# Mutating a minibinder against a Kaistia DUF2171 protein

A lone tyrosine sits on a strand at this binding site, with acidic and basic side chains nearby and a leucine on an adjoining loop. It belongs to the target, a DUF2171 domain-containing protein from Kaistia, and the binder was an 80-residue helical miniprotein. All the structures and binding outcomes here were computed, with no experimental measurement behind them.

Target sequence: MINSNMILSRMQVLDSRGNRVGFVDRVLPDNEIKLTRRDSPDGLHHYIPLDWVSEVDSAVRLSKCCAEIFRDRV

Starting binder: GPPPLSAAAFRRELRRLQRRAVREVARQRAARRGPGAVSPAFLAAIRRRFRLLMRRYRGIFSPREERKIRRRLFDQFLDD

Predicted starting complex, target first:
Amino acid sequence: MINSNMILSRMQVLDSRGNRVGFVDRVLPDNEIKLTRRDSPDGLHHYIPLDWVSEVDSAVRLSKCCAEIFRDRV
Amino acid sequence: GPPPLSAAAFRRELRRLQRRAVREVARQRAARRGPGAVSPAFLAAIRRRFRLLMRRYRGIFSPREERKIRRRLFDQFLDD
Repeated sequence: MINSNMILSRMQVLDSRGNRVGFVDRVLPDNEIKLTRRDSPDGLHHYIPLDWVSEVDSAVRLSKCCAEIFRDRV
Repeated sequence: GPPPLSAAAFRRELRRLQRRAVREVARQRAARRGPGAVSPAFLAAIRRRFRLLMRRYRGIFSPREERKIRRRLFDQFLDD
């Protein structure tokens, strides 16, 4: 069971294949994870639904691959 | 003729606006530190362009989606 309290600032975020997609800036009230701009491929914040989180340990691990993550943002 | 109004078209226009705004904010912050480093006139111009974009695409998104889009615009500019 994923508890959003386990998701901390600066944690690495990994896609389903183990590739790093970014670092946590913070968890938002609408159940999304905001990623930092500094490590972003296009210089923008990206927002990841908590529903995509499969596991949280030393990293936030997602059930989606990188292409899916960055294709579906606003 | 111009392309039809769609969520994909909106996202492309918004992303273009956001990238330009982020670059300009970074430039202004590099040139000056402290309060007021980012020009209020520039921020007002970005808000105006965003409002025009939202009006042009009215009805495409639910109210919940519109609130999220508005919040994320400001996060891109004023959040580090």

The binder met the target mainly through helix 1, helix 3 and its C-terminal tail. Each trial mutated the best design so far, called the baseline, and was compared with it.

## The tail and the end of helix 3

Trial 1 was D79E. Put simply, it made the binder stick less tightly in the prediction. Binder D79, in the tail, had formed a salt bridge with target K34 and a backbone hydrogen bond to R37, but it also lay near the target's negative D25. Glutamate kept that charge on a longer arm, which may have left the repulsion unresolved. The variant could not be placed reliably and was dropped.

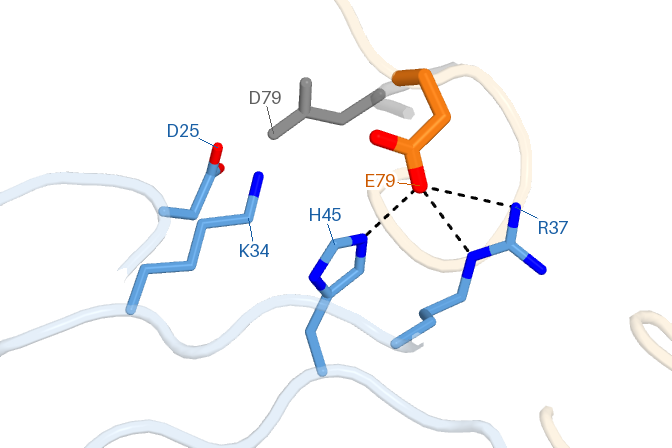
D79E beside target D25, K34, R37 and H45, with the old side chain in gray, the new one in orange and target residues in blue. In every panel, a dashed line is a polar contact in that particular model; the text follows the consensus of the predictions, so the two can differ.

Trial 2 was D79N. Taken on its own, it appeared to favor predicted binding, and it became the baseline. The salt bridge gave way to a backbone hydrogen bond with target K34, while binder D75 gained a hydrogen bond to target Y47 and binder D80 one to H45. Asparagine is a neutral near-copy of aspartate, so relief from the repulsion with D25 plausibly outweighed the lost ion pair.

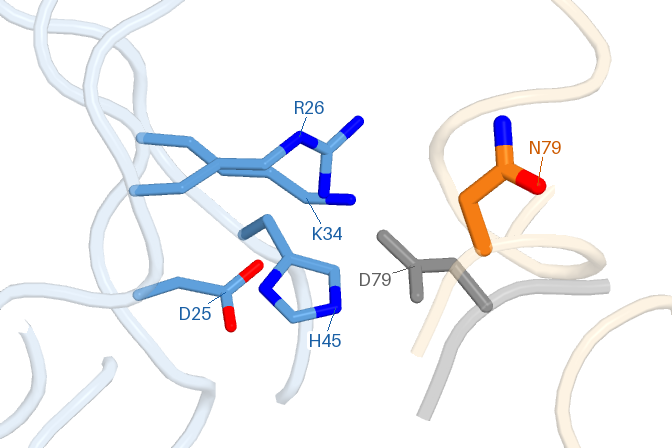
D79N with target D25, R26, K34 and H45.

Trial 3 was F77Y. Once it was introduced, the binder became a far weaker one by prediction, with no dependable docking, and the mutation was discarded. Binder F77 in helix 3 had only grazed target R37, so the contacts do not explain why an added hydroxyl cost so much.

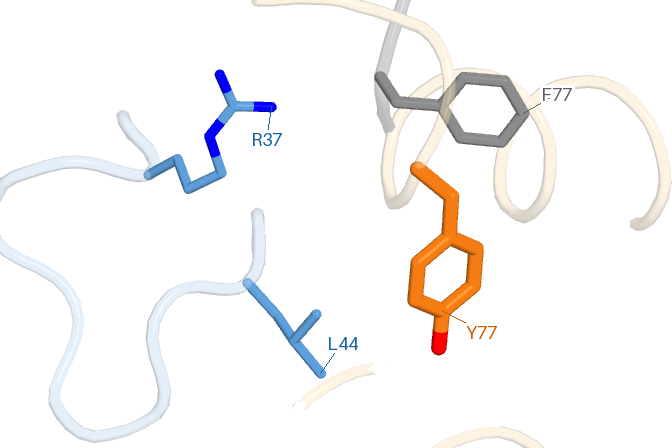
F77Y near target R37 and L44.

Trial 4 was D75W. It was expected to lower affinity sharply and was not kept. Binder D75 in helix 3 had formed salt bridges with target R26 and K34 and a hydrogen bond with Y47. A small carboxylate suits that cluster of positive charges and hydrogen-bond donors. Tryptophan brings bulk and no charge, which probably explains why the model found no convincing complex.

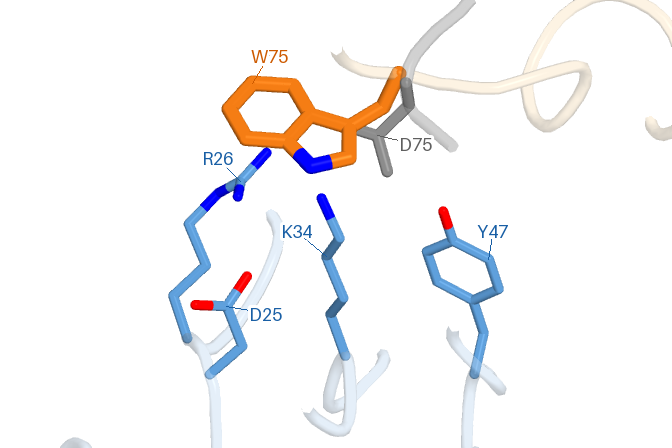
D75W, overlaid on the earlier design's pose, with target D25, R26, K34 and Y47.

## Helices 1 and 3 against the target's loops

Trial 5 combined R11A and I69L. Owing to the pair, the modelled complex strengthened, and both were carried forward. Binder R11 in helix 1 had made a salt bridge and a backbone hydrogen bond with target D72. Alanine instead nestled against D72 and R73, and neighboring binder R12 took over the salt bridge. In helix 3, L69 touched target V74 as isoleucine had, and binder F10 joined it there. A smaller residue at 11 may have let helix 1 settle better, but neither mutation can be credited separately.

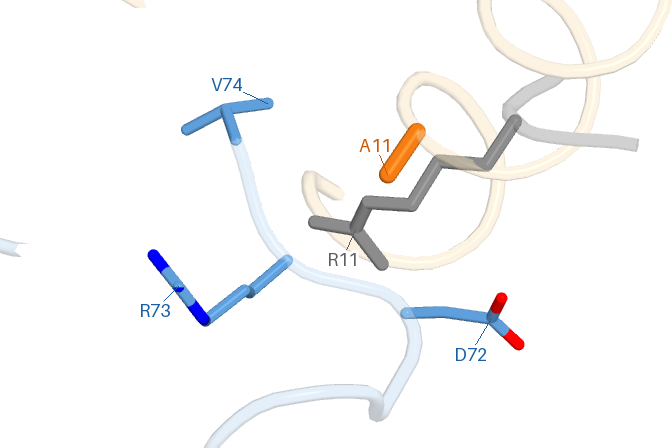
R11A against target D72, R73 and V74.

Trial 6 combined R15F, K68N and Q76I. Put simply, they made the binder stick far less tightly in the prediction, and all were dropped. Binder R15 had formed salt bridges with target D42 and D72, K68 had paired with E32, and Q76 had made backbone hydrogen bonds with R37 and H45. The variant had no trustworthy placement. Removing polar contacts from several patches at once was a likely cause, though the blame could not be divided.

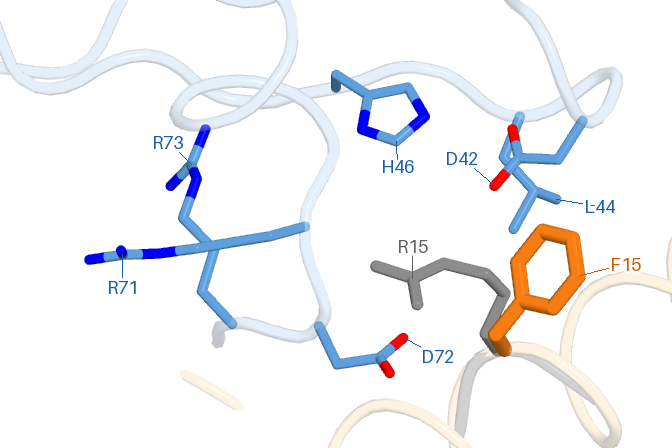
R15F, overlaid on the earlier design's pose, with target D42, L44, H46, R71, D72 and R73.

Trial 7 was R64A. Taken on its own, it appeared neutral for predicted binding, so the baseline stayed. Neither arginine nor alanine at this helix 3 position held a lasting contact with the target, leaving little to lose.

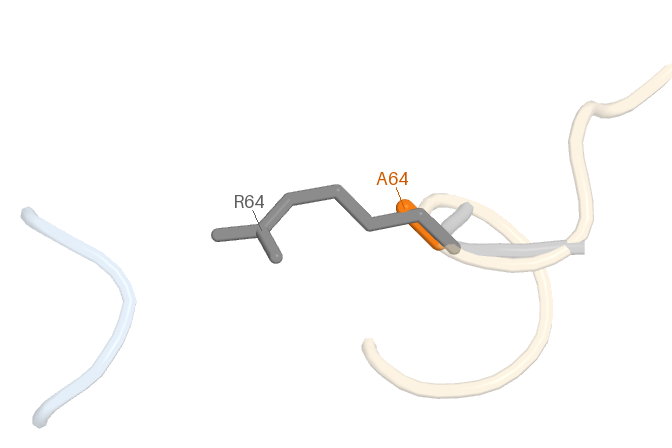
R64A, with no target residue close enough to draw.

Trial 8 combined A8P, A11R and Q76D. Once they were introduced, the binder became much weaker by prediction, lost any well-defined docking and was set aside. Binder A8 had only brushed target D72, but proline can disturb a helix. A11R put a long side chain back against target D72 and R73, and Q76D swapped the amide that reached the H45 backbone for a shorter, charged group. Any of these could have contributed.

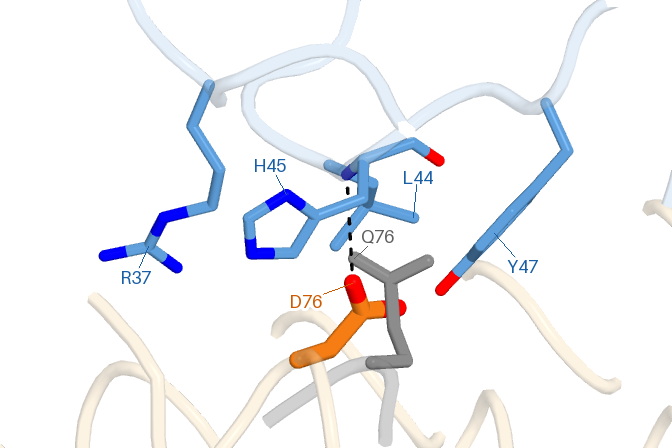
Q76D with target R37, L44, H45 and Y47.

Trial 9 was E65K. It was expected to raise affinity and joined the baseline. Binder E65 in helix 3 had made no persistent contact, whereas lysine lay against target V74 and hydrogen-bonded to its backbone. Binder R72 also regained a salt bridge with target D30 that had been lost in trial 5. V74 ends the target chain as modelled, so a positive side chain plausibly suited its terminal carboxylate better than a negative one.

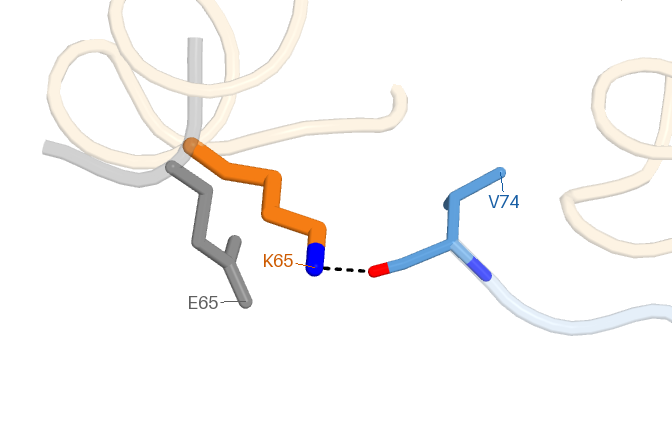
E65K next to target V74.

Trial 10 combined R19Q, S62T and F77V. Owing to this set, the computed complex strengthened, and all three were kept. In helix 1, Q19 preserved the arginine's hydrogen bond to the backbone of target D42 and its contact with L44. Loop position 62 stayed off the interface, V77 only skimmed target R37, and binder N79 lost its backbone bond to K34. The contacts do not account for the gain, although they suggest that position 19 needed no charge.

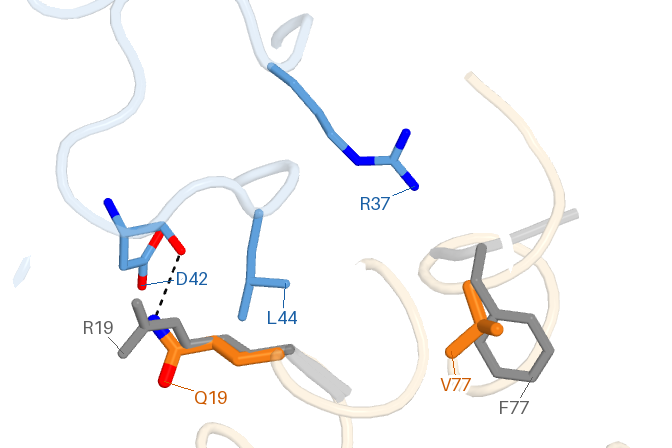
R19Q and F77V with target R37, D42 and L44.

## The margins of the interface

Trial 11 was L14N. Put simply, it left the binder sticking about as before in the prediction, and it was not adopted. Binder L14 in helix 1 had only glanced off target V74, and asparagine made no lasting contact. Elsewhere, binder Q76 and N79 gained backbone hydrogen bonds with target Y47 and K34, while binder R12 lost its salt bridge to D72 and R15 its contact with L44. These shifts may have offset one another.

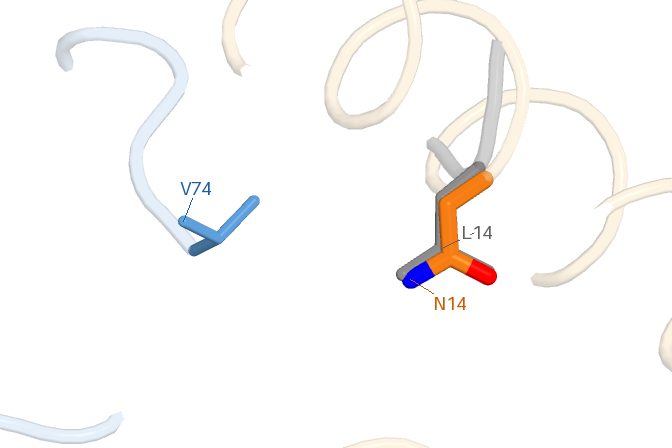
L14N near target V74.

Trial 12 was R64A again, now on the newer baseline. Taken on its own, it once more appeared neutral for predicted binding and was left out. Position 64 still had no steady partner on the target with either side chain.

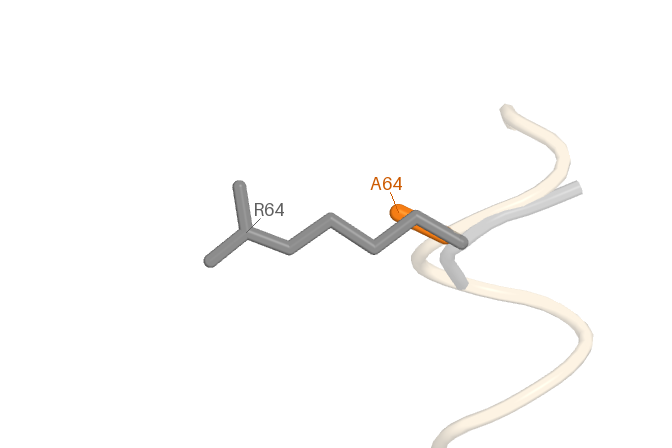
R64A, with no target residue within drawing range.

Trial 13 combined A8E, L14N and R70E. Once they were introduced, the binder became a tighter one by prediction, and this was the new baseline. Binder E8 only brushed target D72, as alanine had, while N14 and helix 3's E70 had no steady partners. The shifts elsewhere resembled those of trial 11 and do not explain the gain. Since L14N alone had been neutral, the glutamates probably mattered, perhaps by tempering the charge of a very arginine-rich binder.

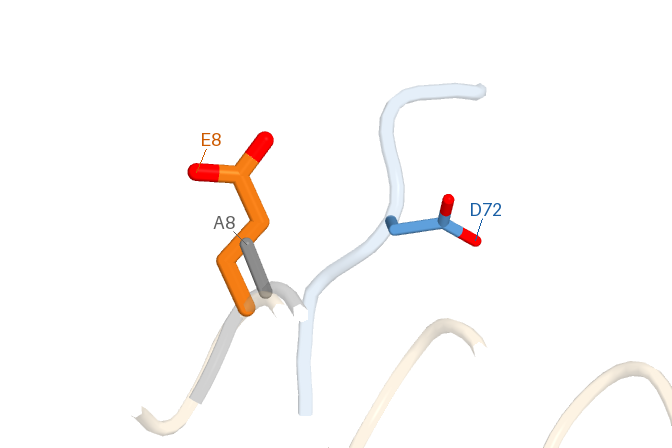
A8E near target D72.

## The strand face and the flanking loops

Trial 14 was Q76I. It was expected to reduce affinity greatly and was discarded. Binder Q76 had rested against target L44 and H45, hydrogen-bonded to the H45 backbone, and made backbone hydrogen bonds with R37 and Y47. The isoleucine variant gave no credible complex. Its branched, nonpolar side chain cannot hydrogen-bond, so this spot seems to need glutamine's reach and amide. This mutation alone could have accounted for trial 6.

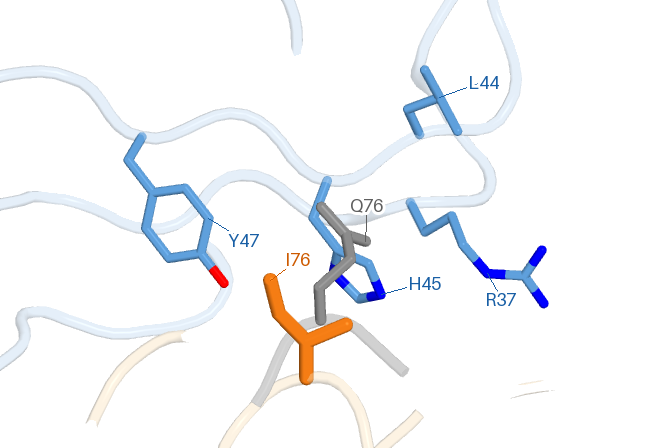
Q76I with target R37, L44, H45 and Y47.

Trial 15 combined Q18S, F61V and R72V. Owing to these, the modelled complex weakened greatly, and none was kept. Binder S18 still touched target L44, and V61 still touched V74. Binder V72 stayed against target Y47 but lacked the arginine's salt bridges to D30 and E32. Binder K68 also lost its bridge to D30, and L69 its contact with V74. Uncoupling the acidic patch was the likeliest cause, though R72V was never tested alone.

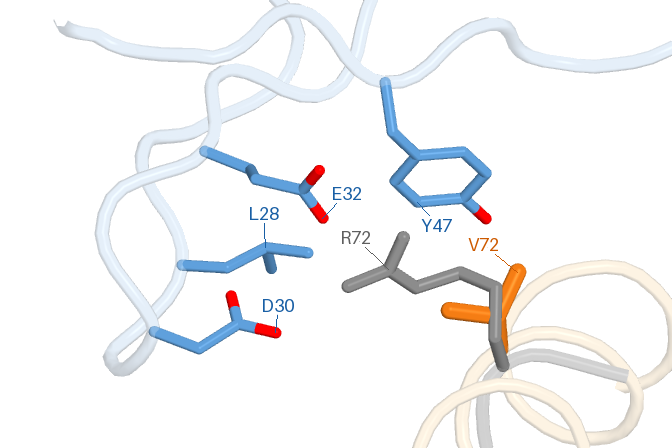
R72V with target L28, D30, E32 and Y47.

Trial 16 combined A11F, V22D and L69E. Put simply, they made the binder stick much less tightly in the prediction, with no reliable docking, and the baseline stayed. Binder A11 had fitted against target D72 and R73, V22 against L44, and L69 against V74. The set put a large ring at a close approach and acids at two hydrophobic contacts, each a plausible source of trouble.

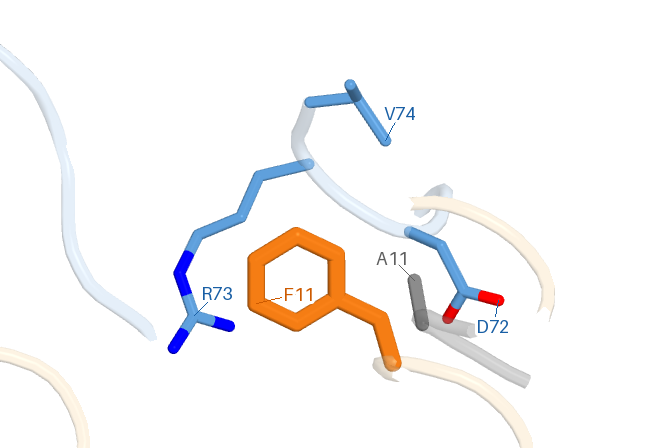
A11F against target D72, R73 and V74.

Trial 17 combined A7E, A11G and K68Y. Taken together, they appeared neutral for predicted binding and were not adopted. In helix 1, E7 went from the alanine's slight contact with target V74 to a hydrogen bond with its backbone and a salt bridge with R73, which binder E8 also engaged. G11 only skimmed the loop that alanine had rested on. Binder Y68 traded the lysine's salt bridges with target D30 and E32 for a hydrogen bond and close contact with E32. Gains and losses may have cancelled.

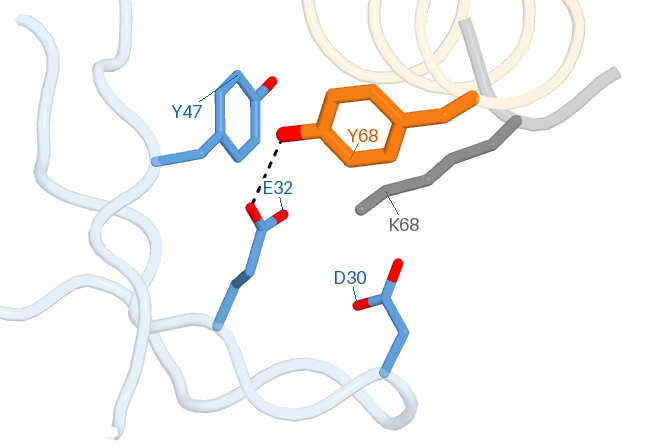
K68Y with target D30, E32 and Y47.

Trial 18 was A11N. Once it was introduced, the binder became far weaker by prediction, and the mutation was dropped. Asparagine gained a hydrogen bond to the backbone of target D72 but gave up the alanine's snug fit against D72 and R73. Binder R12 came away from D72, and V22 from L44. The larger side chain may have pushed helix 1 out of place, in keeping with the better showing of designs with alanine or glycine here.

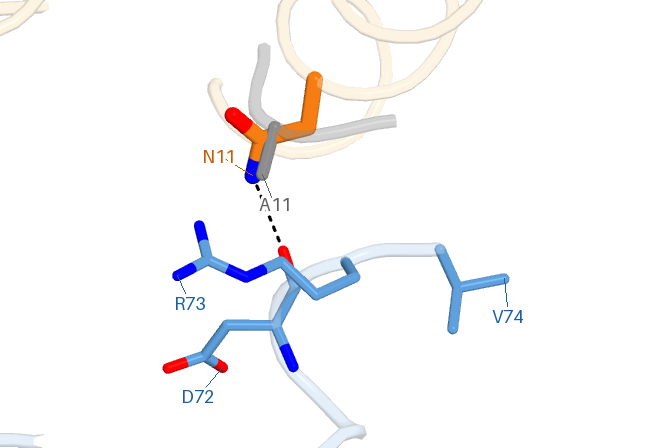
A11N against target D72, R73 and V74.

Trial 19 combined Q19Y, R72Y and Q76D. They were expected to lower affinity steeply and were not kept. Binder Q19 had bonded to the backbone of target D42, R72 had paired with D30 and E32, and Q76 had bonded to the H45 backbone. No dependable complex emerged. The causes could not be separated, but every variant that replaced binder R72 or Q76 fared very poorly.

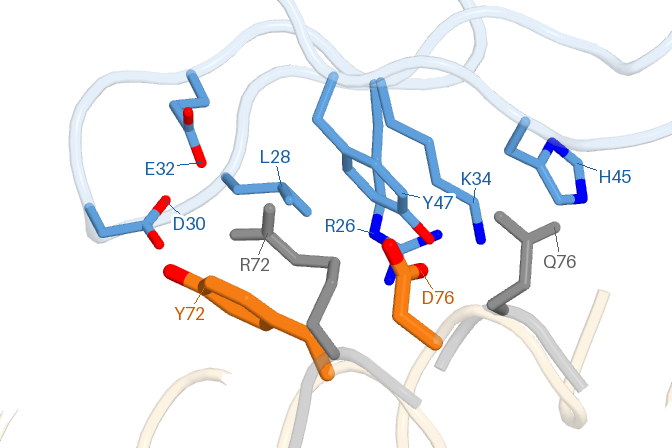
Q76D and R72Y, overlaid on the earlier design's pose, with target R26, L28, D30, E32, K34, H45 and Y47.

## What this target wants from a binder

The best design was the one from trial 13, carrying A8E, R11A, L14N, R19Q, S62T, E65K, I69L, R70E, F77V and D79N. It was predicted to bind far better than the start, with a confidently modelled interface.

Final binder: GPPPLSAEAFARENRRLQQRAVREVARQRAARRGPGAVSPAFLAAIRRRFRLLMRRYRGIFTPRKERKLERRLFDQVLND

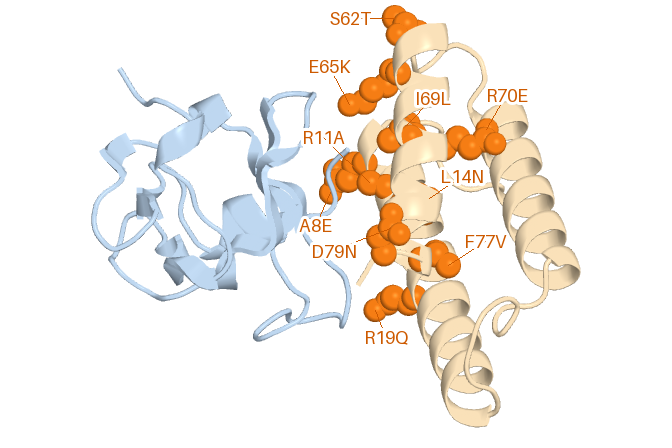
The final complex, with the target in pale blue, the binder in pale orange and side chains that differ from the start as orange spheres.

The predictions favored a polar core on helix 3. Binder position 75 suited an aspartate facing target R26, K34 and Y47, and position 76 a glutamine reaching the H45 backbone. Arginine at 72 matched target D30 and E32, though the evidence came only from combined mutations. Lysine at 68 supported it but seemed more replaceable. In the tail, neutral asparagine at 79 did better than either acid, probably because of target D25.

At the target's C-terminal loop, the models favored a very small residue at binder position 11, a lysine at 65, and hydrophobic side chains at 10, 61 and 69 around V74. Binder R15 paired with target D72, while Q18, Q19 and V22 covered target L44. Positions 14 and 64 tolerated the substitutions tried.

The predictions argued against replacing binder D75 or Q76 with hydrophobic residues, and against asparagine at 11 or tyrosine at 77. Less directly, they also disfavored removing the charge at binder position 72, adding bulk at 11, and placing acids against target L44 or at binder position 69.